How can a nanobody grip a helical surface where greasy side chains lie among charged and polar ones? It has to cover the first kind without stranding the second away from water. The target here is a Panacea domain-containing protein from Pseudomonadota. Every structure and binding outcome below is a prediction from modelled complexes, not a measurement.

Target: MTPLKLQKMVFYADAWYMALNGDRELIPDQFEAWVHGPVVRELYNRFSDYKWRAIDEEIRCPELPGEVKKHLDEIYQVFGGYSAWELEQMTHQEKPWLMAREGVPDGATCQNVIDKKVTAAFYRAMAS

Starting nanobody: EVQLVESGGGLVQAGGSLRLSCVASGITVDDHALAWYRQPPGNERDWVATIYREIKHLADSVKGRFTVSRDNAKNTLYLQMNSLEPEDTATYYCWDRENKIWGQGTLVTVSS

Structure prediction before any mutation:
């Protein structure tokens, strides 16, 4: 899994968790509306040395509540088969990223925070 | 042993609606990531939608017009198609990712 794909998978995991769990966040981190889609800055800094390469360092799997592990497994079943590029294109066409980029020129960098209320509402509407 | 059987296709005018069904046997629809694909005449199969448990994802070309759902009691996957356009004309297939099994397909024709 590349760093870009990791960012998108984390975005969808948090988005659907909020949509299905009364706006409760899966993670406390904020997503910024970067050119290539939603990004958690701390996660970017953690894996930036990989650039476009697959992450190959050994990472210890933390113990997770069973409900969270189930959710992450379900996210992987739906989104894990997409490439990083496909996931990027998907986020570019969805309201959360688009709304945070409103008024920003195409291709311009920005650090605008994606509104989690907008995110939760968008995917909740898709679930109904 | 695993079978997927689509139904509900037909001829419909632009702006109309159809609901496709995919009845599964040999699996429980709630335990598998299931998808809808479509194959327009003379073209390759395109992904339309995926559902697993409560999580759904739809192709951009059909977001807001199509919905995907399932009925666990009937072991059936549904594709609700609203605001149909001629470009939606295709044979629609149900797909089980885990077993790599396709249904036989059901033809949807949208006339202008």
């Amino acid at each position: 899994m590349t760093p870009l794909k990791l960012q998108k998978m984390v975005f969808y995991a948090d988005a659907w968790y909020m949509a299905l769990n009364g706006d409760r966040e899966l993670i406390p981190d904020q997503f910024e509306a970067w050119v290539h889609g939603p990004v958690v800055r701390e996660l970017y800094n953690r894996f930036s040395d990989y650039k476009w390469r697959a992450i190959d360092e050994e990472i210890r799997c933390p113990e997770l509540p069973g409900e969270v592990k189930k959710h992450l497994d379900e996210i992987y079943q739906v989104f894990g088969g997409y490439s990083a590029w496909e996931l990027e294109q998907m986020t570019h066409q969805e309201k959360p990223w688009l709304m945070a980029r409103e008024g920003v020129p195409d291709g311009a960098t920005c650090q605008n925070v994606i509104d989690k209320k907008v995110t939760a509402a968008f995917y909740r509407a898709m679930a109904s | 042993e695993v079978q997927l059987v689509e139904s509900g296709g037909g001829l419909v005018q632009a702006g109309g609606s159809l609901r496709l069904s995919c009845v599964a046997s040999g699996i429980t629809v709630d335990d598998h990531a299931l998808a809808w694909y479509r194959q327009p005449p003379g073209n390759e199969r395109d992904w339309v939608a995926t559902i697993y448990r409560e999580i759904k994802h739809l192709a951009d070309s059909v977001k807001g017009r199509f919905t995907v759902s399932r009925d666990n009691a009937k072991n059936t996957l549904y594709l609700q198609m609203n605001s149909l356009e001629p470009e939606d004309t295709a044979t629609y297939y149900c797909w089980d990712r885990e077993n790599k099994i396709w249904g036989q397909g059901t033809l949807v024709t949208v006339s202008s």

Residues are numbered sequentially along each chain, not by an antibody scheme. Swaps are always in the binder, and each design is compared with the incumbent, the best so far.

In the binder, Ala33 of CDR1 grazes the target's Gln77, and Leu58 of CDR2 rests on its Met126. Would A33L+L58Y change binding? Yes, it is predicted to strengthen, making this the incumbent. Leu33 grazes Val78 too, Tyr58 stays on Met126, and contacts elsewhere shift. Larger side chains may fill the interface better, but neither swap can claim the credit alone.

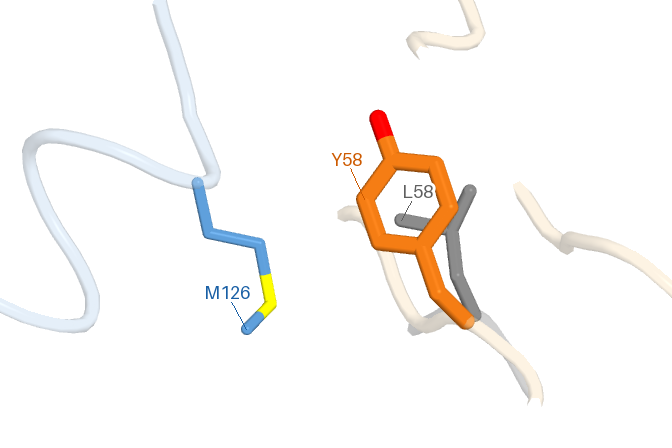
L58Y beside the target's Met126, with the old side chain gray, the new one orange and target residues blue. Here and below, any dashes link polar atoms that lie close in one sampled model; the description keeps to bonds found in a majority of the models.

Arg97 of CDR3 hydrogen-bonds to the target's Gln77, including its backbone. Does R97H make a stronger or weaker binder? Much weaker, by prediction, with no reliable docking arrangement. Histidine probably lacks the reach to replace arginine's bonds.

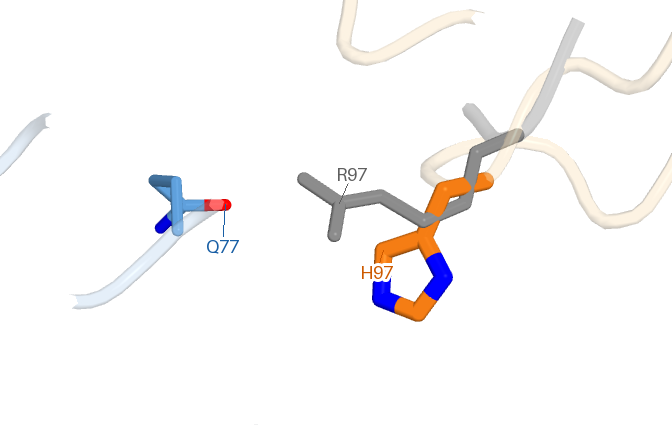
R97H with the target's Gln77.

In CDR2, Tyr52 lies against the target's Glu74, Gln77 and Val78, while Lys56 hydrogen-bonds to its Ala127 backbone. What is the effect of Y52N+K56V? Very unfavourable in the model, which cannot place the binder with confidence. Losing a broad ring, a long hydrogen-bond donor or both could be responsible.

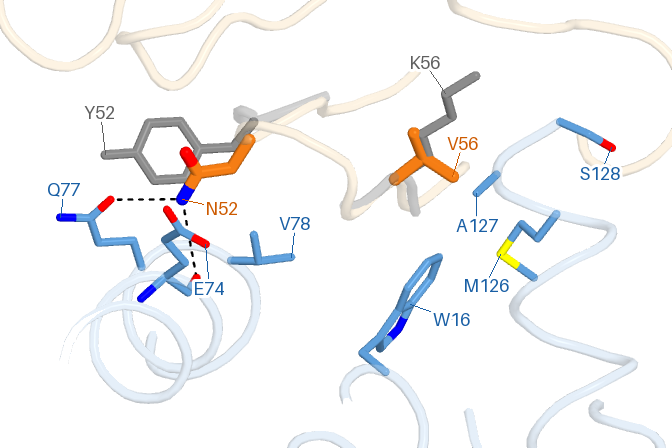
Y52N+K56V with target residues including Glu74, Gln77, Val78 and Ala127.

Glu54 of CDR2 touches the target's Leu20. Does E54K render the binder less effective? No, it is predicted to be more effective, and becomes the incumbent. Lys54 touches the same leucine, so contacts do not explain the gain; the reversed charge may suit the wider surroundings.

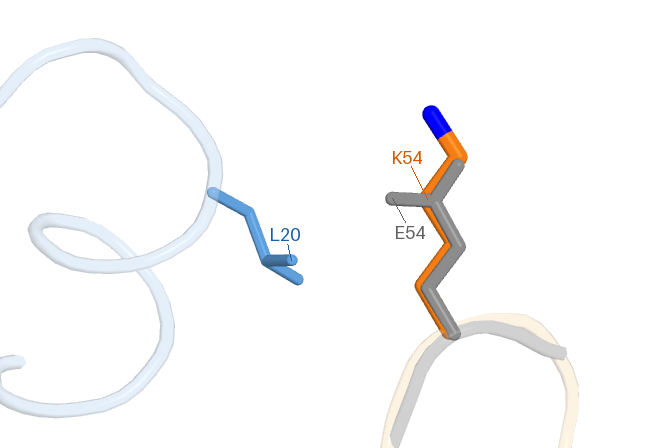
E54K beside the target's Leu20.

Lys54 and Tyr58 sit on the target's Leu20 and Met126, respectively. How does K54E+Y58S change affinity? It lowers predicted affinity sharply. Glu54 keeps its contact, Ser58 has no lasting one, and the binder's Lys56 loses a hydrogen bond to the target's Ser128 backbone. Undoing the previous gain probably compounds the loss of the ring.

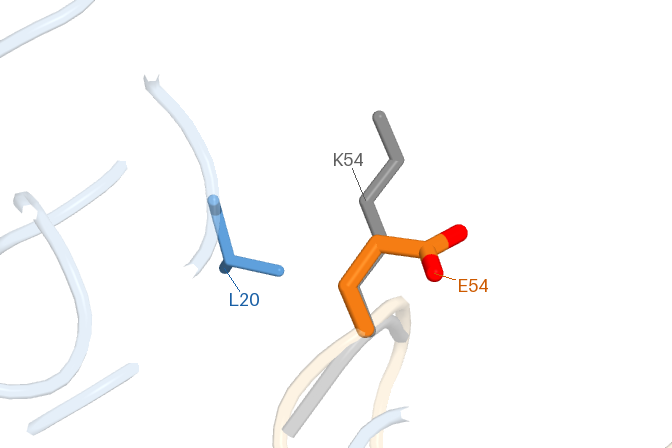
K54E beside the target's Leu20.

Asp30 of CDR1 has no lasting contact with the target. Does D30E raise binding? It doesn't; predicted binding is about flat, and the incumbent stays. Glu30 also makes no lasting contact, which probably explains the indifference.

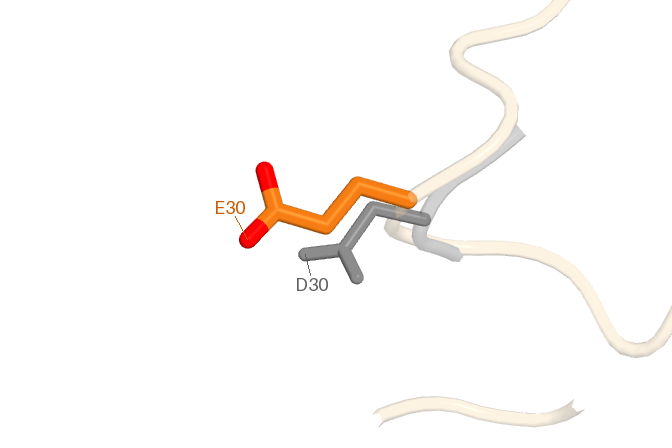
D30E, with no target residue near enough to draw.

Leu33 and Tyr52 both touch the target's Val78, and Tyr52 also covers Glu74 and Gln77. Would L33R+Y52R alter binding? Yes, it is expected to be far weaker, and no dependable complex emerges. Two charged groups may be hard to accommodate beside a greasy valine, even with a glutamate nearby.

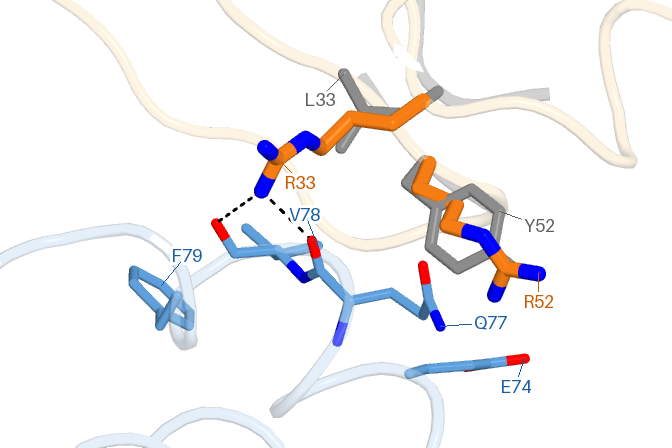
L33R+Y52R with the target's Glu74, Gln77, Val78 and Phe79.

Lys56 bonds to the target's backbone at Ala127 and Ser128, and Tyr58 leans on Met126. Is the binder stronger or weaker with K56F+Y58F? Far weaker, as computed. Phe56 meets the target's Trp16, Met126 and Ala127 without those bonds, Phe58 only brushes Met126, and the binder's His57 loses a hydrogen bond to the target's Tyr82. Added greasy contact seems a poor substitute for the polar links.

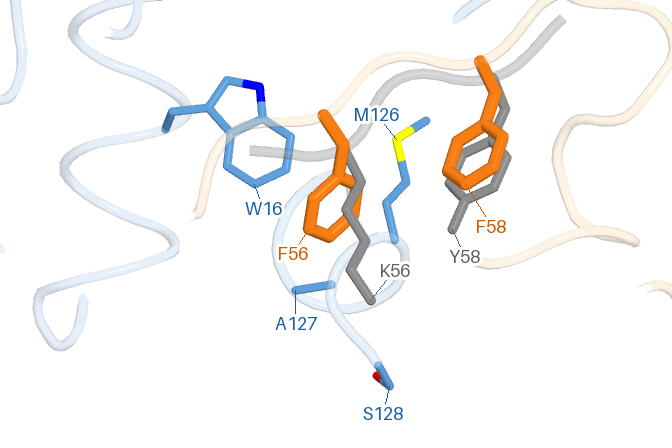
K56F+Y58F with the target's Trp16, Met126, Ala127 and Ser128.

With Lys54 still on the target's Leu20 and Tyr58 on Met126, what does K54A+Y58S do? Predicted binding suffers badly. Ala54 still reaches Leu20, but Ser58 lets go and the binder's Lys56 again loses its bond to the target's Ser128. Serine is probably too small here, though the missing charge may also matter.

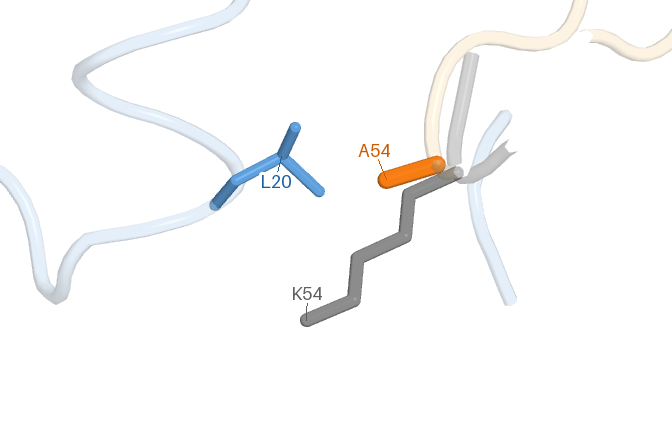
K54A beside the target's Leu20.

Tyr52 covers the target's Glu74, Gln77 and Val78; His57 of CDR2 touches its Phe79, Tyr82 and Met90 and hydrogen-bonds to Tyr82. Does Y52F+H57I make the binder less effective? No, modelled binding improves, and this is the new incumbent. Phe52 keeps the same partners, while Ile57 settles against Val78, Phe79 and Tyr82. A less polar pair plausibly suits this hydrophobic patch despite the lost bond, though the two swaps cannot be separated.

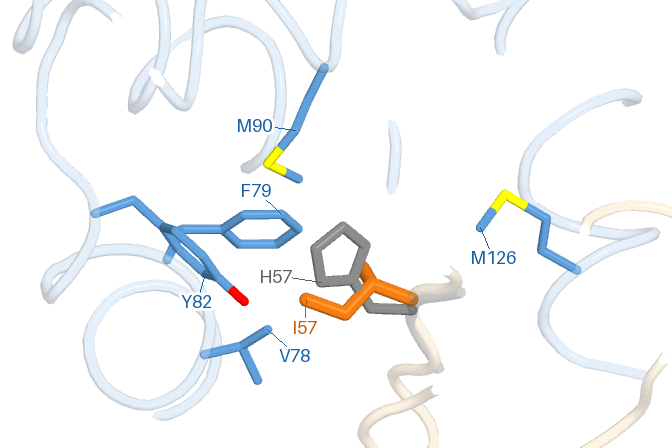
H57I with target residues including Val78, Phe79, Tyr82 and Met90.

Phe52 lies on the target's Glu74, Gln77 and Val78. Arg53 of CDR2 forms a salt bridge with Glu74, close to the target's like-charged Lys70. How does F52Y+R53Y affect affinity? Computed affinity falls steeply, and the binder's placement becomes uncertain. Earlier incumbents carried Tyr52, so suspicion falls mainly on losing the arginine.

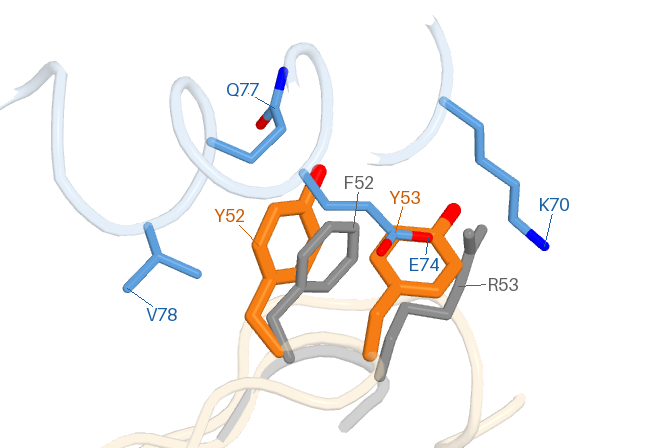
F52Y+R53Y laid onto the earlier design's pose, with the target's Lys70, Glu74, Gln77 and Val78.

Arg53 pairs with the target's Glu74. Does R53K raise binding? It doesn't; the prediction is essentially unchanged, so the incumbent stands. Lys53 lies against Glu74 with neither the salt bridge nor the close approach to Lys70. A lost attraction and a relieved repulsion may cancel.

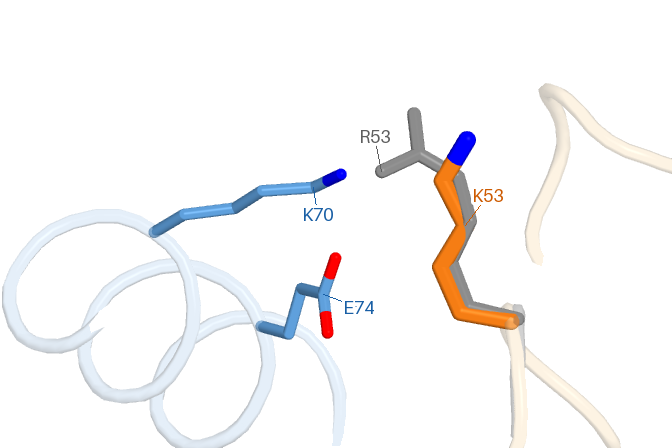
R53K with the target's Lys70 and Glu74.

Lys56 touches the target's Ala127 and bonds to its backbone. Would K56H leave binding any different? Yes, it is predicted to be weaker. His56 contacts Met126 and Ala127 but makes no such bond, suggesting that lysine's long reach and charged tip matter.

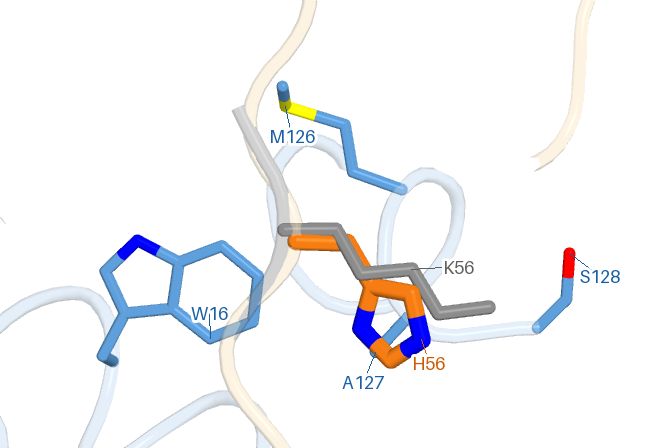
K56H with the target's Trp16, Met126, Ala127 and Ser128.

Phe52 and Ile57 share the target's Val78, with Ile57 also on Phe79 and Tyr82. Would you call the F52H+I57H design stronger or weaker? Much weaker, on prediction. His52 keeps its neighbours and gains a hydrogen bond to the target's Glu74, while His57 trades Val78 for Met90. The new bond apparently cannot repay making this patch more polar.

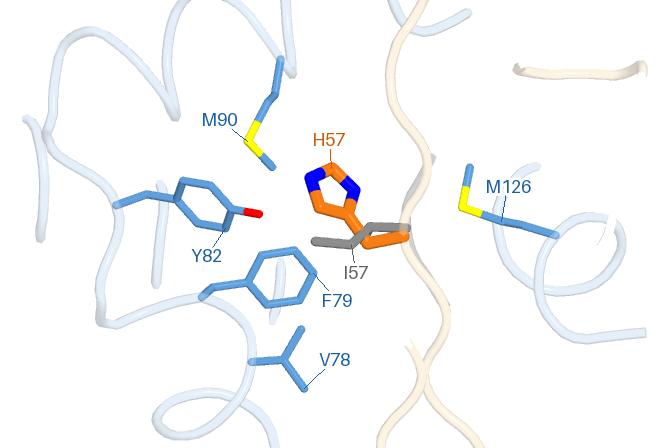
I57H with target residues including Val78, Phe79, Tyr82 and Met90.

Ile57 nestles against the target's Val78, Phe79 and Tyr82. What is the effect of I57Y? Unfavourable: modelled binding declines. Tyr57 keeps Phe79, reaches Met90 and Met126, and hydrogen-bonds to Glu94, but leaves Val78 and Tyr82. A compact fit in the original patch seems worth more than the longer reach.

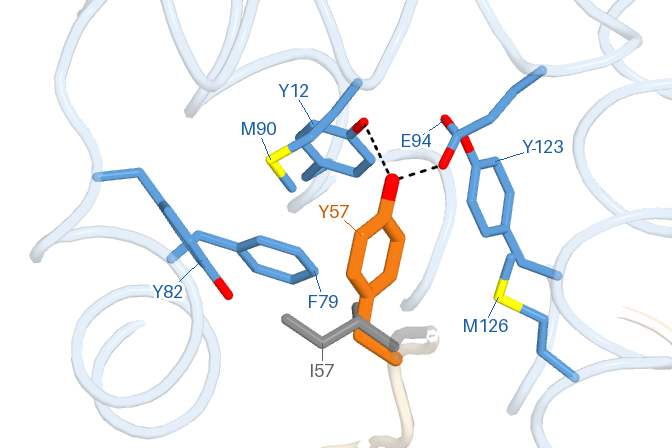
I57Y with target residues including Phe79, Tyr82, Met90, Glu94 and Met126.

Leu33 rests on the target's Val78, and Tyr58 on Met126. Does L33F+Y58W render the binder less effective? Yes, far less, according to the model. Phe33 only skims Gln77 and Val78, while Trp58 stays on Met126. The extra bulk may fit poorly, but the contacts hardly explain so large a drop.

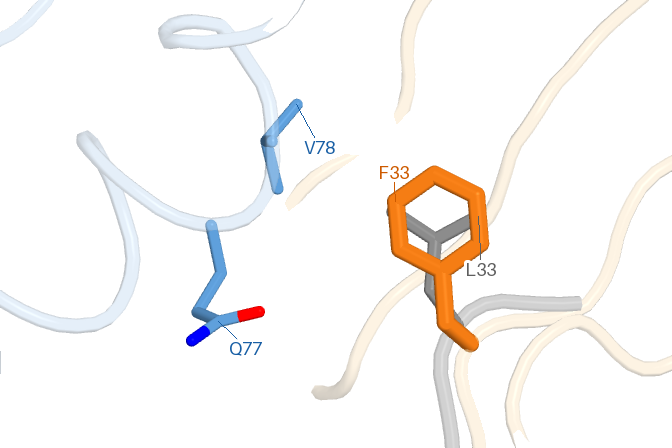
L33F with the target's Gln77 and Val78.

Lys56 holds the target's Ala127 backbone, and Tyr58 covers Met126. How does K56L+Y58H change affinity? It is expected to lower it greatly. Leu56 touches the target's Trp16, Met126 and Ala127 without a hydrogen bond, and His58 scarcely meets Met126. Both changes plausibly loosen the hold on the end of the target's chain.

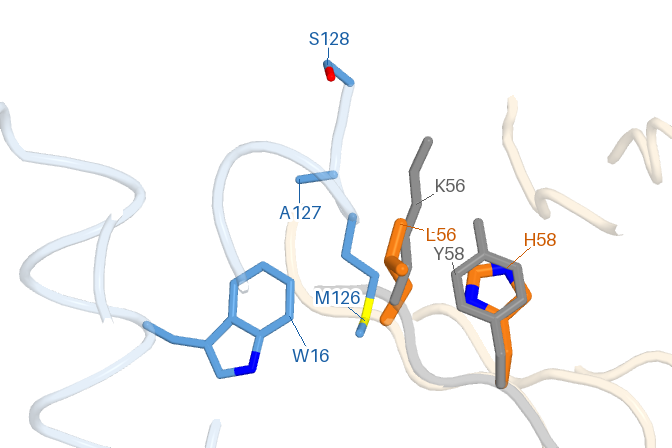
K56L+Y58H with the target's Trp16, Met126, Ala127 and Ser128.

Arg53 still bridges to the target's Glu74. Does R53Y alone raise binding? It doesn't; predicted binding drops heavily, with no trustworthy docked structure. This swap is therefore damaging even without F52Y. Since lysine is tolerated, the position probably needs a flexible, positive side chain, if not the salt bridge itself.

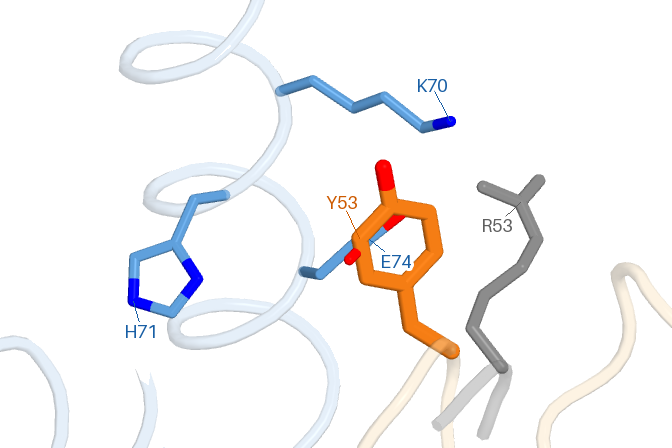
R53Y laid onto the earlier design's pose, with the target's Lys70, His71 and Glu74.

Lys54 meets the target's Leu20, and Tyr58 its Met126. Would K54N+Y58N make any difference? Yes, computed binding is far weaker. Asn54 retains Leu20, but Asn58 makes only glancing contact with Met126. The lost ring, the lost charge or both may be to blame.

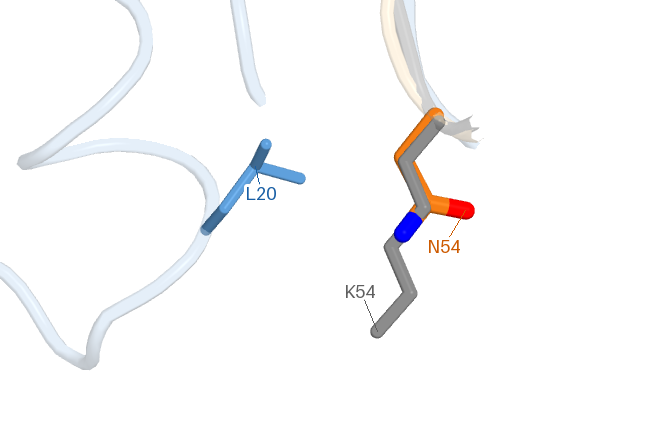
K54N beside the target's Leu20.

The best design overall is the incumbent carrying A33L+Y52F+E54K+H57I+L58Y. It is predicted to bind far better than the starting nanobody, with a confidently modelled interface.

Final nanobody: EVQLVESGGGLVQAGGSLRLSCVASGITVDDHLLAWYRQPPGNERDWVATIFRKIKIYADSVKGRFTVSRDNAKNTLYLQMNSLEPEDTATYYCWDRENKIWGQGTLVTVSS

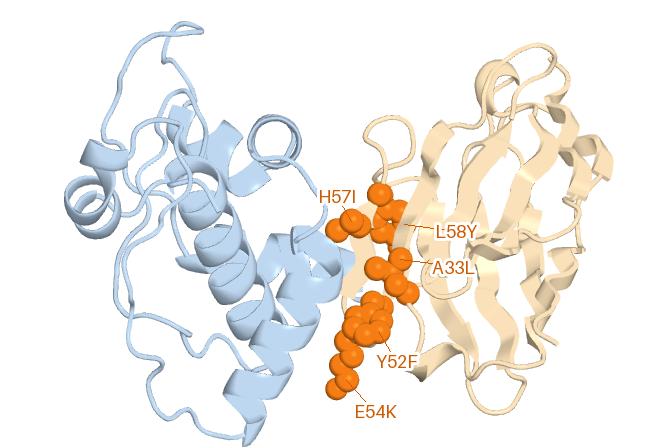
The whole final complex, with the target pale blue, the binder pale orange and side chains that differ from the start as orange spheres.

For this target, the predictions favour an interface carried mainly by CDR2, with a hydrophobic centre. The binder's Phe52, Ile57 and Leu33 gather around the target's Val78, as does the untested Ile55, which also reaches Trp16, Ile75 and Phe79. Binder position 58 appears to suit tyrosine against the target's Met126, although it was only ever changed alongside another residue.

Around that centre, the models prefer long, positive side chains on the binder: arginine or lysine at 53 by the target's Glu74, lysine at 54 by Leu20, lysine at 56 for the Ala127 backbone, and arginine at 97 for Gln77. They argue against tyrosine at 53 or 57, histidine at 56 or 97, and glutamate at 54. With less certainty, because the swaps came in pairs, they also discourage strongly polar residues at 52, greasy ones at 56, small ones at 58, and charge or extra bulk at 33.